The target is a GGDEF domain-containing protein from Mycolicibacterium, and the sequence shown may be just one domain of it.

Target sequence: MVADIDHFKAVNDTAGHSGGDKVLIAFARVLIDAVGDGQPVGRIGGEEFAVLLAGTGLDAAVACAENIRTRVSAQTVDLSGGIASFTASFGIASGAAQSQLTHLVESADKALYKAKAAGRNQVSVGY

Starting antibody, heavy chain (HC) and light chain (LC), each numbered sequentially from its first residue: VH: QVQLVESGPGLVQPSQSLSITCTVSGFSLEIYQMHWVRQSPGKGLEWLGVIDLARRAYYNAAFISRLSITKDNSKSQVFFKMNSLQPNDTAVYYCDRDVYFPEGADYWGQGTLVTVSA VL: DVLMTQSPLSLPVSLGDQASISCRSSQTIKFFFGYNALEWYLQKPGQSPKLLIYKASNRFYGVPDRFSGSGSGTDFTLKISRVEAEDLGVYYCFQGAQPPFTFGGGTKLEIK

Folding the sequences together gives this model.
């Protein structure tokens, strides 16, 4: 699973990097709570996160991403100048062997691009 | 202003355990990965391990049997513990902040010297 | 483990000279999306290492443009077009592609 915070550059432009960090923290808390301590979680970009959902089927991974997406959209963050909300987009790819991890990450990233191109705040699956 | 400070014992007796605390400020441990590296005379820099956003630690295989890395996000602290120290474990121990993968370590602590007496 | 071999071990220069430091990996260090997971660090006397170059060729924020990185696969080079006194110290390459992550042995840049 690969996730990207929607319009994050605009958050930094209006609320500064400290405001961007508050959004990153809020997203990271929802992400980690939903996937649990047993799954690898890392940042792969300034607003982009990756999770390996080991032992998880595609339908369960999509349900997890939709749960995170919905919870994120319900978050409010106290930024300089008021309270704000944000959304995130998700790309999901599934595979059996860890020897194909680079292909899974690339497939999930292409699916993420589709979610962003389709209007953001959604989950897309790569094949 | 990002700051990392290692705090350790300085001197350790052979076969004892080492505990070092990295206290951070200016950023959140919830969104940055944290690494441990040491530097010894003659061996240079050695990567010891990393703790991820979800508190999962990954260790250099040469140290995995005696190394533990944990953190407390609310205290802004990363904890390093290494057992069964020997004189060749004498080194300066660093914590560092990983920007995000694969961009390098942008901030390092000043390091703490740990001497294991002969 | 991926062995990182630097040469030379010591590089004496005069100020204003061009300097070139080599780093070779025992295996390819390409990562996701074909990135070279190679970094260069400078450690000045009495200081912690500082990041200069990431992804083999990208200068980190605030690093002067006289520093340049190149190479791919297993062979990498750091060049300094005009050495200044502030550039003196020990240079380390680092691979972050395969655990355990590993450093080169260092190259000391010093005045003749």
């Amino acid at each position: 699973m690969v996730a990207d915070i929607d319009h994050f550059k605009a958050v930094n432009d209006t609320a500064g990097h400290s405001g961007g960090d508050k959004v990153l923290i809020a997203f990271a808390r929802v992400l980690i709570d939903a996937v649990g301590d047993g799954q690898p979680v890392g940042r792969i970009g300034g607003e982009e996160f990756a999770v390996l959902l080991a032992g998880t089927g595609l339908d369960a991974a999509v349900a997890c991403a939709e749960n995170i997406r919905t919870r994120v959209s319900a978050q409010t963050v106290d930024l300089s100048g008021g309270i704000a909300s944000f959304t995130a987009s998700f790309g999901i790819a599934s595979g059996a062997a860890q020897s194909q991890l680079t292909h899974l990450v690339e497939s999930a990233d292409k699916a993420l691009y589709k979610a962003k191109a389709a209007g953001r705040n959604q989950v897309s699956v790569g094949y | 202003q990002v700051q990392l400070v290692e705090s350790g014992p300085g001197l350790v007796q052979p076969s004892q355990s080492l505990s070092i605390t990295c206290t951070v400020s200016g950023f959140s441990l919830e969104i940055y990965q944290m690494h441990w590296v040491r530097q010894s005379p003659g061996k240079g820099l050695e990567w010891l391990g990393v703790i991820d956003l979800a508190r999962r630690a990954y260790y250099n295989a040469a140290f995995i049997s005696r190394l533990s890395i944990t953190k407390d996000n609310s205290k802004s602290q990363v904890f390093f513990k290494m057992n069964s120290l020997q004189p060749n474990d004498t080194a300066v121990y660093y914590c560092d902040r990983d920007v995000y993968f694969p961009e390098g370590a942008d901030y390092w602590g000043q390091g703490t010297l740990v001497t294991v007496s002969a | 483990d991926v062995l990182m071999t630097q040469s030379p071990l010591s590089l004496p220069v005069s100020l204003g000279d061009q300097a070139s430091i080599s780093c070779r990996s025992s295996q390819t260090i390409k990562f996701f999306f074909g990135y070279n997971a190679l970094e260069w660090y400078l450690q000045k006397p009495g200081q912690s290492p500082k990041l200069l170059i990431y992804k083999a060729s990208n200068r980190f924020y605030g690093v002067p443009d006289r520093f340049s990185g190149s190479g791919s696969g297993t062979d990498f080079t750091l060049k300094i077009s005009r050495v200044e006194a502030e550039d003196l110290g020990v240079y380390y390459c680092f691979q972050g592609a395969q655990p355990p992550f590993t450093f080169g042995g260092g190259t000391k840049l010093e005045i003749k």

Every structure and every binding outcome described here was computed; no laboratory affinity measurement supports any of them.

The first variant carried HC Arg56→His, in CDR-H2. In the starting antibody, Arg56 made only marginal contact with the target's Asp37 and Gly38. Per the model, the substitution probably enhanced recognition of the target. His56 still only grazed Gly38 and no longer reached Asp37, so the contacts do not explain the gain. His56 was carried forward, and this variant became the parent.

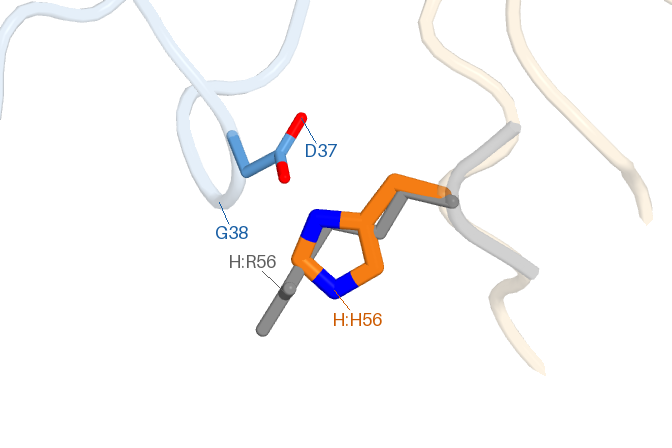
Close-up of HC Arg56→His beside target residues Asp37 and Gly38, with the old side chain in gray, the new one in orange and the target's residues in blue. Dashes in these pictures mark polar contacts in a single prediction; a bond that most other predictions lack is treated as absent in the text.

The next variant changed the same position again, HC His56→Ser, replacing a ring that brushed the target's Gly38 with a small hydroxyl side chain. The predicted binding call was unchanged relative to the parent. Ser56 sat loosely near Gly38, Gln39 and Pro40, and contacts this light may simply matter little. His56 stayed in the parent.

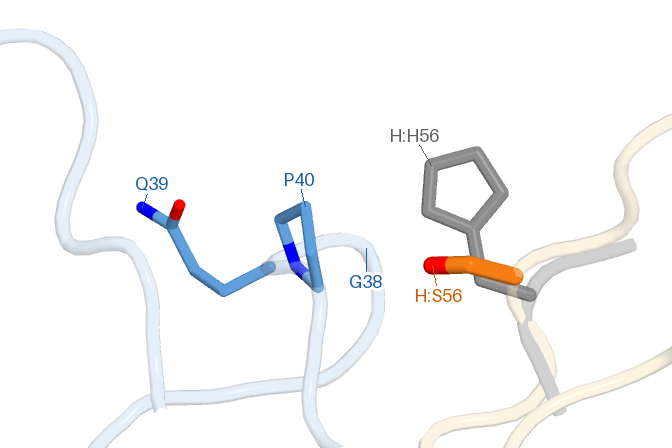
Close-up of HC His56→Ser with target residues Gly38, Gln39 and Pro40.

HC Tyr100→Lys came next, in CDR-H3, where the tyrosine packed against the target's Arg43, Ile44, Gly45 and Gly46. For this substitution, predicted binding to the target was steady. Lys100 kept its packing on Gly46 and formed a backbone-to-backbone hydrogen bond with Gly45, while HC Gln33 newly packed on Arg43. These contacts may have made up for the lost aromatic surface. The parent kept Tyr100.

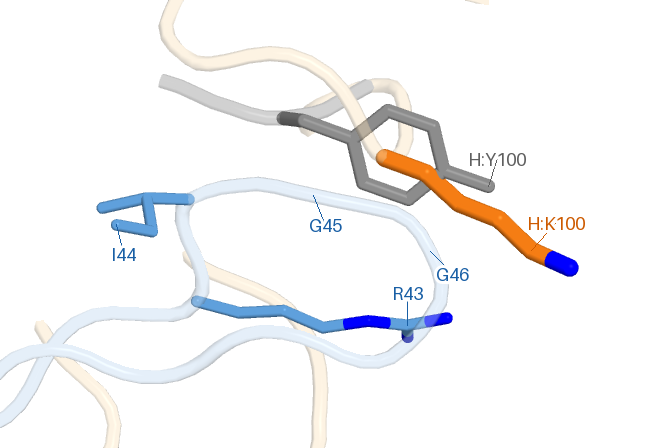
Close-up of HC Tyr100→Lys with target residues Arg43, Ile44, Gly45 and Gly46.

The following variant combined HC Ile31→Asp + Tyr32→Ser + Phe101→Tyr. In the parent, Ile31 of CDR-H1 packed on the target's Asp21, Leu24 and Ile25, and its backbone hydrogen-bonded to Arg43. Tyr32 touched Arg43 lightly, and Phe101 of CDR-H3 shared a backbone-to-backbone hydrogen bond with it. Per the model, the trio probably impaired recognition of the target, and by a wide margin. The predicted complex was too uncertain to read new contacts from. A negative charge near Leu24, Ile25 and the acidic Asp21 is a plausible cause, but with three substitutions made together, none can be singled out. The parent was unchanged.

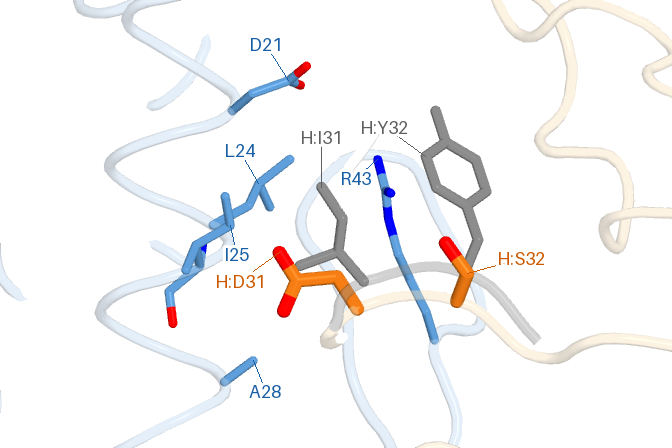
Close-up of HC Ile31→Asp and Tyr32→Ser, with the variant laid onto the earlier design's pose, and target residues Asp21, Leu24, Ile25, Ala28 and Arg43.

Attention then moved to the light chain with LC Phe33→Arg, in CDR-L1, where the phenylalanine packed against the target's Asp109. The predicted binding call was improved relative to the parent. Arg33 still packed on Asp109 and now formed salt bridges with both Asp109 and Glu48, although neighboring LC Phe32 lost its packing on Thr102. A positive charge probably suits this acidic spot better than a neutral ring. Arg33 joined His56 in the new parent.

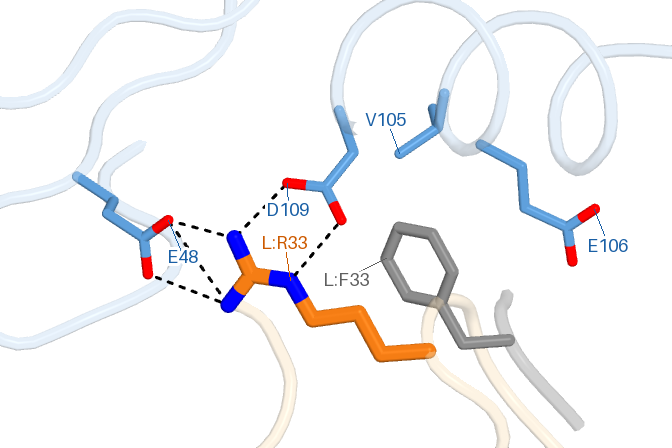
Close-up of LC Phe33→Arg with target residues Glu48, Val105, Glu106 and Asp109.

Another triple variant followed: HC Glu30→Asp + Leu53→Tyr + Tyr100→His. Glu30 of CDR-H1 had a salt bridge with the target's Arg29. Leu53 of CDR-H2 packed on Val41, Gly42, Arg43 and Phe49 and paired with Val41 backbone to backbone. Tyr100 made light contact with Arg43, Ile44 and Gly45. For this combination, predicted binding to the target was much lower. No reliable arrangement emerged, so the new contacts are unknown. The bulkier, more polar tyrosine may have fitted poorly where Leu53 had packed, but the combination does not isolate it. All three original residues stayed.

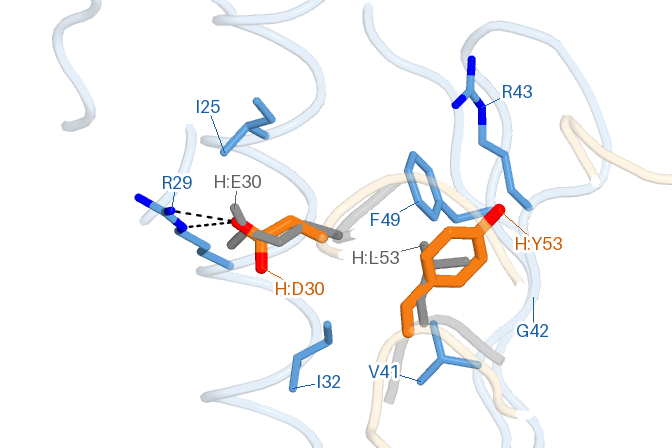
Close-up of HC Leu53→Tyr and Glu30→Asp with target residues Ile25, Arg29, Ile32, Val41, Gly42, Arg43 and Phe49.

HC Ala54→Gly, also in CDR-H2, removed a methyl group that packed on the target's Ile32 and Val41. Per the model, the substitution probably left recognition of the target intact. Gly54 formed a backbone-to-backbone hydrogen bond with Gly38, and HC Glu30 gained packing on Arg29, while HC Tyr58 lost its packing on Pro40. The new contacts may have offset the lost ones. Ala54 remained in the parent.

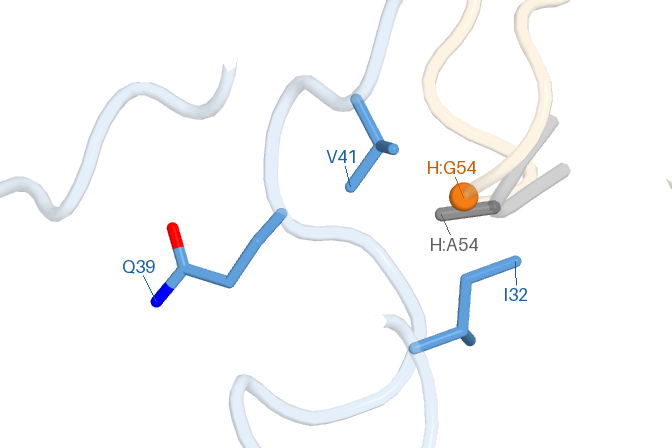
Close-up of HC Ala54→Gly with target residues Ile32, Gln39 and Val41.

HC Phe101→Trp exchanged one aromatic ring for a larger one in CDR-H3, at a position that only skimmed the target's Ile44. The predicted binding call was unchanged relative to the parent. Trp101 shared a backbone-to-backbone hydrogen bond with Arg43, a contact that does not depend on the side chain's chemistry, which may be why the swap mattered little. Phe101 was kept.

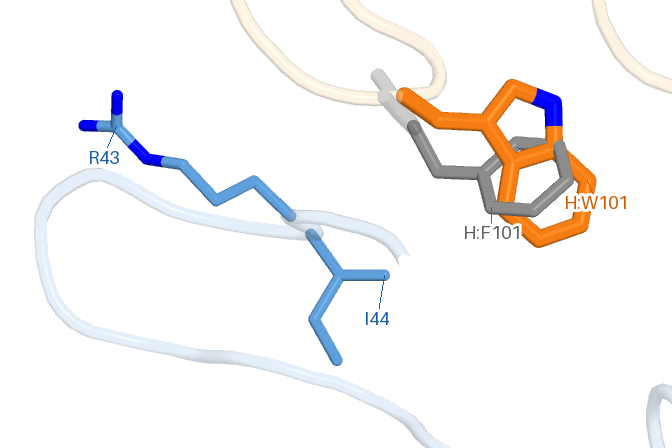
Close-up of HC Phe101→Trp with target residues Arg43 and Ile44.

HC Ala54→Phe returned to the small residue packed on the target's Ile32 and Val41, this time adding a large ring. For this substitution, predicted binding to the target was much lower. The model could not place the variant with confidence. The likely reason is size: a phenylalanine probably needs more room than this spot offers. Ala54 stayed.

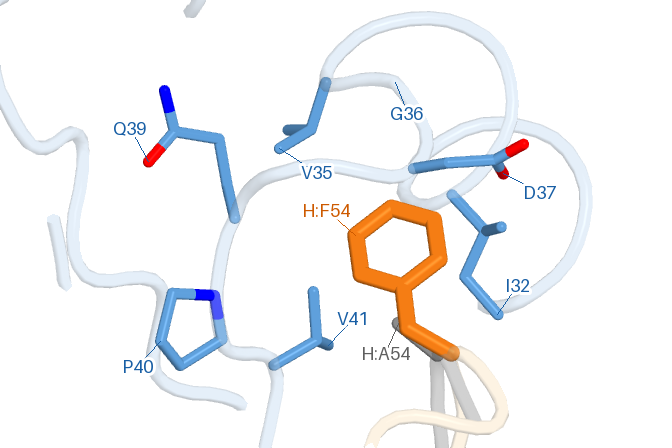
Close-up of HC Ala54→Phe with target residues Ile32, Val35, Gly36, Asp37, Gln39, Pro40 and Val41.

HC Pro102→Gly altered a CDR-H3 residue that had no lasting contact with the target. Per the model, it probably left recognition of the target intact. Gly102 made no lasting contact either, and the one gain was elsewhere, with HC Glu30 packing on Arg29. A neutral result fits a side chain that takes little part in the interface. Pro102 was retained.

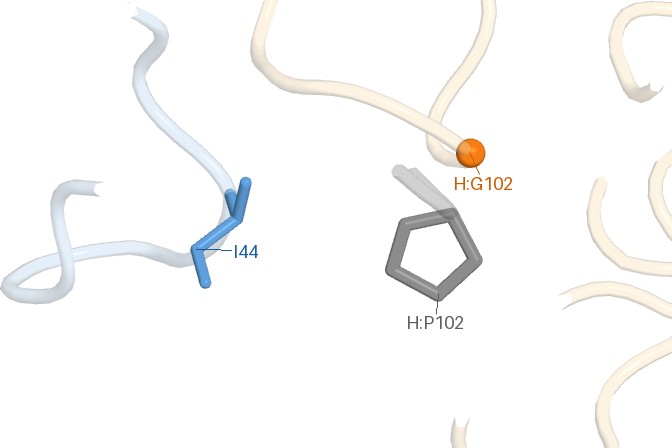
Close-up of HC Pro102→Gly with target residue Ile44.

The next variant joined HC Asp52→Gln + Val99→Glu + Tyr100→Gly. Asp52 of CDR-H2 packed on the target's Val41, and its side chain hydrogen-bonded to that residue's backbone. In CDR-H3, Val99 lay lightly against Arg43, and Tyr100 had loose contact with Arg43, Ile44 and Gly45. The predicted binding call was improved relative to the parent. Gln52 kept the packing but not the hydrogen bond, Glu99 formed a salt bridge with Arg43, and Gly100 still touched Arg43 and Ile44 lightly. HC Ala54 gained a backbone-to-backbone hydrogen bond with Gly38 and HC His56 packed on Gln39, while HC Tyr58 lost Pro40. The opposite charges of Glu99 and Arg43 offer a plausible reason, though the share of each substitution is unknown. All three entered the new parent, alongside His56 and LC Arg33.

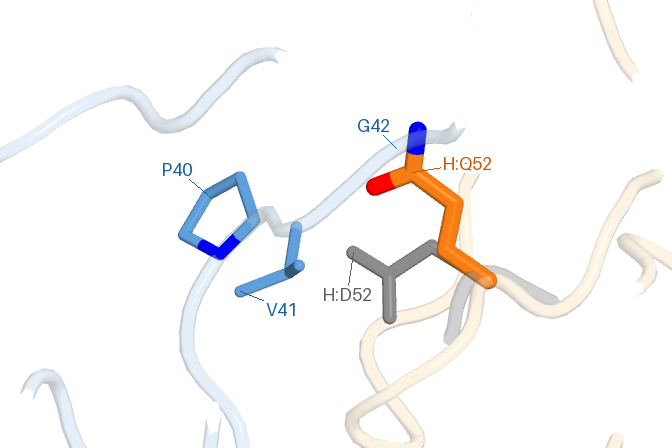
Close-up of HC Asp52→Gln with target residues Pro40, Val41 and Gly42.

HC Ile31→Asp was then tried alone on this parent. Ile31 still packed on the target's Asp21, Leu24 and Ile25, with its backbone hydrogen-bonded to Arg43. For this substitution, predicted binding to the target was much lower. Again no trustworthy placement was found. A negative charge probably suits neither the greasy Leu24 and Ile25 nor the like-charged Asp21, and here the single change was enough for a large predicted loss. Ile31 stayed.

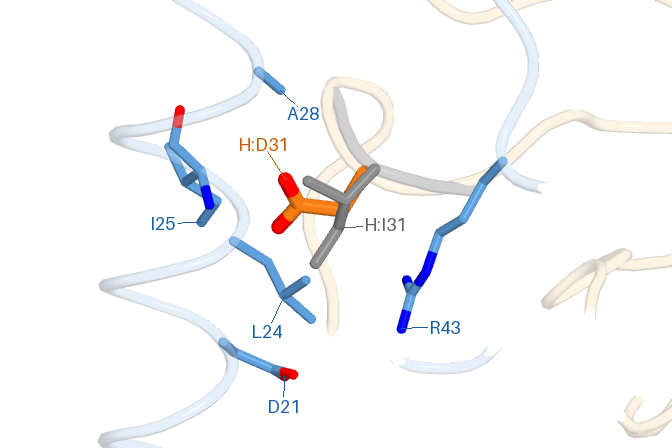
Close-up of HC Ile31→Asp, with the variant laid onto the earlier design's pose, and target residues Asp21, Leu24, Ile25, Ala28 and Arg43.

HC Leu53→Ile tested a close relative of the leucine that packed on the target's Val41, Arg43 and Phe49 and paired with Val41 through the backbone. Per the model, it probably left recognition of the target intact. Ile53 packed on Ile32, Val41 and Phe49, giving up Arg43 and the backbone pairing, while HC Arg55 gained packing on Asp37. Similar size and greasiness probably made the exchange tolerable. The parent kept Leu53.

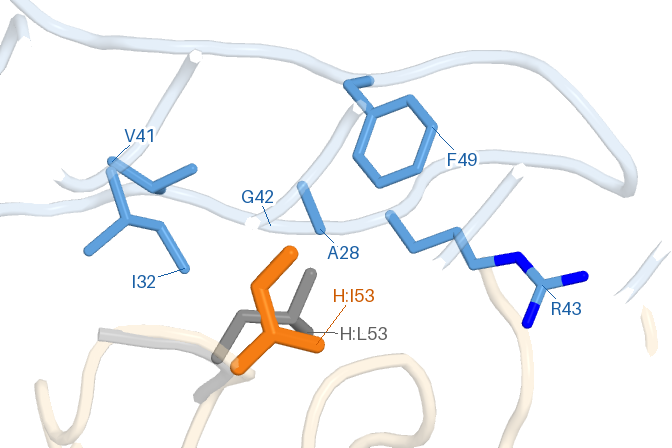
Close-up of HC Leu53→Ile with target residues Ala28, Ile32, Val41, Gly42, Arg43 and Phe49.

HC Leu53→Lys put a long, charged side chain at the same place, against the same Val41, Arg43 and Phe49. The predicted binding call was strongly weakened relative to the parent. The modelled pose was too doubtful to interpret. A positive charge probably sits badly among nonpolar side chains and close to the target's own Arg43. Leu53 remained.

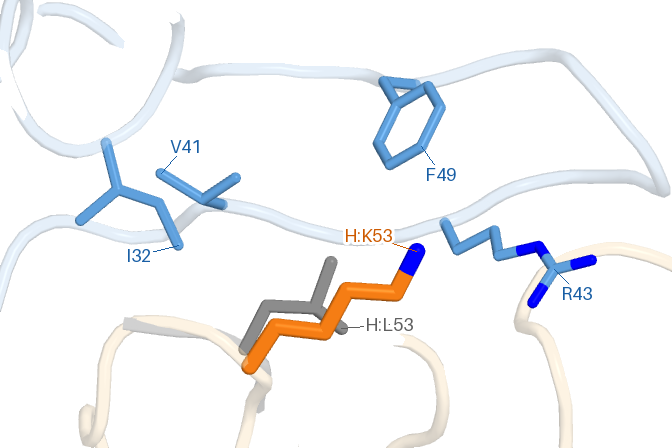
Close-up of HC Leu53→Lys, with the variant laid onto the earlier design's pose, and target residues Ile32, Val41, Arg43 and Phe49.

A further triple variant carried HC Ala54→Gly + Arg55→Gly + Phe101→Trp. Ala54 packed on the target's Ile32 and Val41 and paired with Gly38 through the backbone, Arg55 of CDR-H2 formed a salt bridge with Asp37, and Phe101 lightly touched Arg43, Ile44 and Gly45. For this combination, predicted binding to the target was lower. Gly54 kept only the backbone bond, Gly55 merely grazed Gly38, and Trp101 bonded with Arg43 backbone to backbone. Losing the charge pairing with Asp37 is a likely contributor, since the other two substitutions had each looked neutral alone on an earlier parent, but the combination does not prove it. None was adopted.

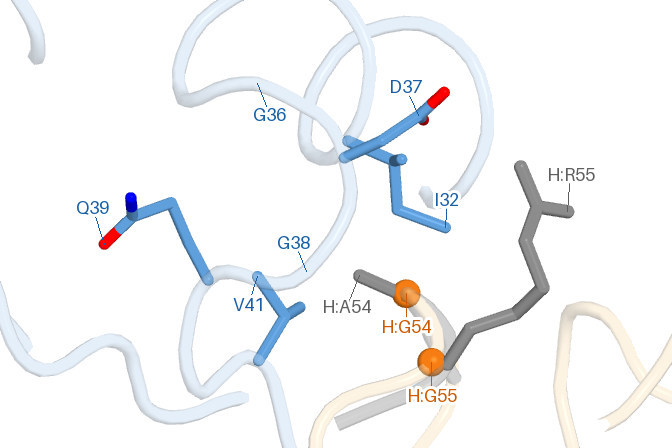
Close-up of HC Ala54→Gly and Arg55→Gly with target residues Ile32, Gly36, Asp37, Gly38, Gln39 and Val41.

HC Arg55→Asn replaced the arginine in that salt bridge with a shorter, uncharged polar residue. Per the model, it probably left recognition of the target intact. Asn55 hydrogen-bonded to Asp37, so a polar link may be able to stand in for the charged one here. Arg55 stayed in the parent.

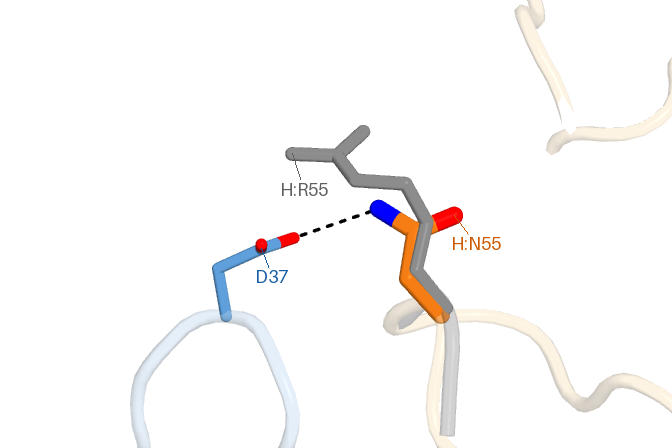
Close-up of HC Arg55→Asn with target residue Asp37.

Last came HC Phe101→Trp on the current parent, where Phe101 lay loosely near the target's Arg43, Ile44 and Gly45. The predicted binding call was unchanged relative to the parent. Trp101 kept the same light contacts, while HC Leu53 lost its packing on Arg43. One aromatic ring probably did much the same job as the other.

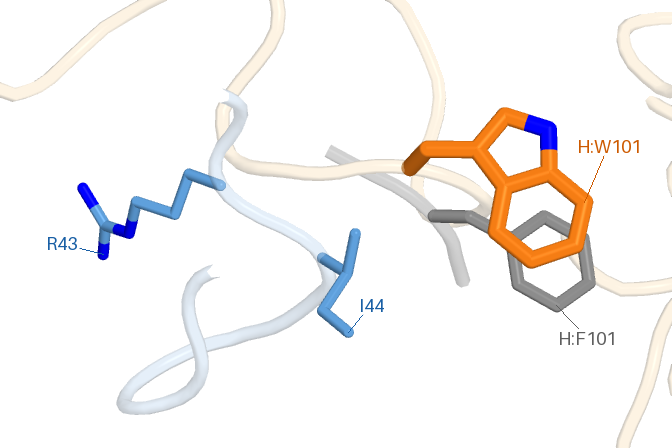
Close-up of HC Phe101→Trp with target residues Arg43 and Ile44.

The overall best was therefore the parent bearing HC Asp52→Gln + Val99→Glu + Tyr100→Gly + Arg56→His and LC Phe33→Arg, predicted to bind far better than the starting antibody. In its final model, the side chain of HC His56 hydrogen-bonded to the backbone of Gly38, and that of HC Gln33 to the backbone of Arg43.

Final antibody: VH: QVQLVESGPGLVQPSQSLSITCTVSGFSLEIYQMHWVRQSPGKGLEWLGVIQLARHAYYNAAFISRLSITKDNSKSQVFFKMNSLQPNDTAVYYCDRDEGFPEGADYWGQGTLVTVSA VL: DVLMTQSPLSLPVSLGDQASISCRSSQTIKFFRGYNALEWYLQKPGQSPKLLIYKASNRFYGVPDRFSGSGSGTDFTLKISRVEAEDLGVYYCFQGAQPPFTFGGGTKLEIK

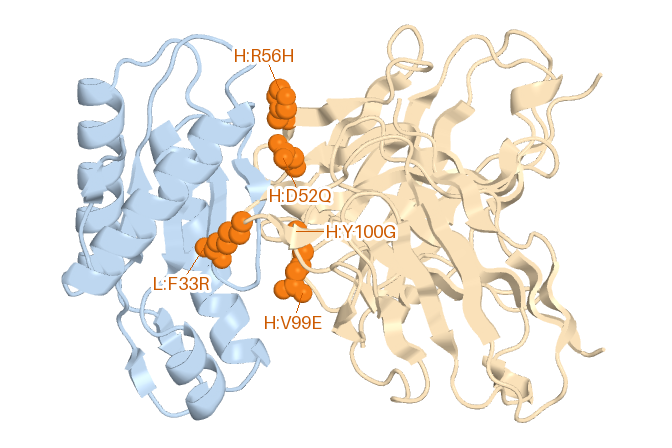
The whole final complex, with the target in pale blue, the binder in pale orange and the side chains that differ from the start as orange spheres.

Taken together, the predictions favor a binder that matches this target's mix of greasy and charged patches. HC position 31 faces Leu24 and Ile25 and favors a greasy residue such as isoleucine; aspartate there should be avoided. HC position 53, against Val41 and Phe49, accepts leucine or isoleucine but not lysine, and tyrosine is doubtful, having appeared only in a failed combination. HC position 54 needs a small residue, alanine or glycine, and not phenylalanine. HC position 55 favors a polar partner for Asp37, either arginine or asparagine, with glycine suspect. On the light chain, arginine at position 33 suits the acidic Glu48 and Asp109. Glutamate at HC position 99 looks promising opposite Arg43, though it was never tested alone, and HC Glu30 makes a similar charge pairing with Arg29. HC positions 101 and 102 tolerated the changes tried singly, and so did position 100 with lysine, so they seem less decisive.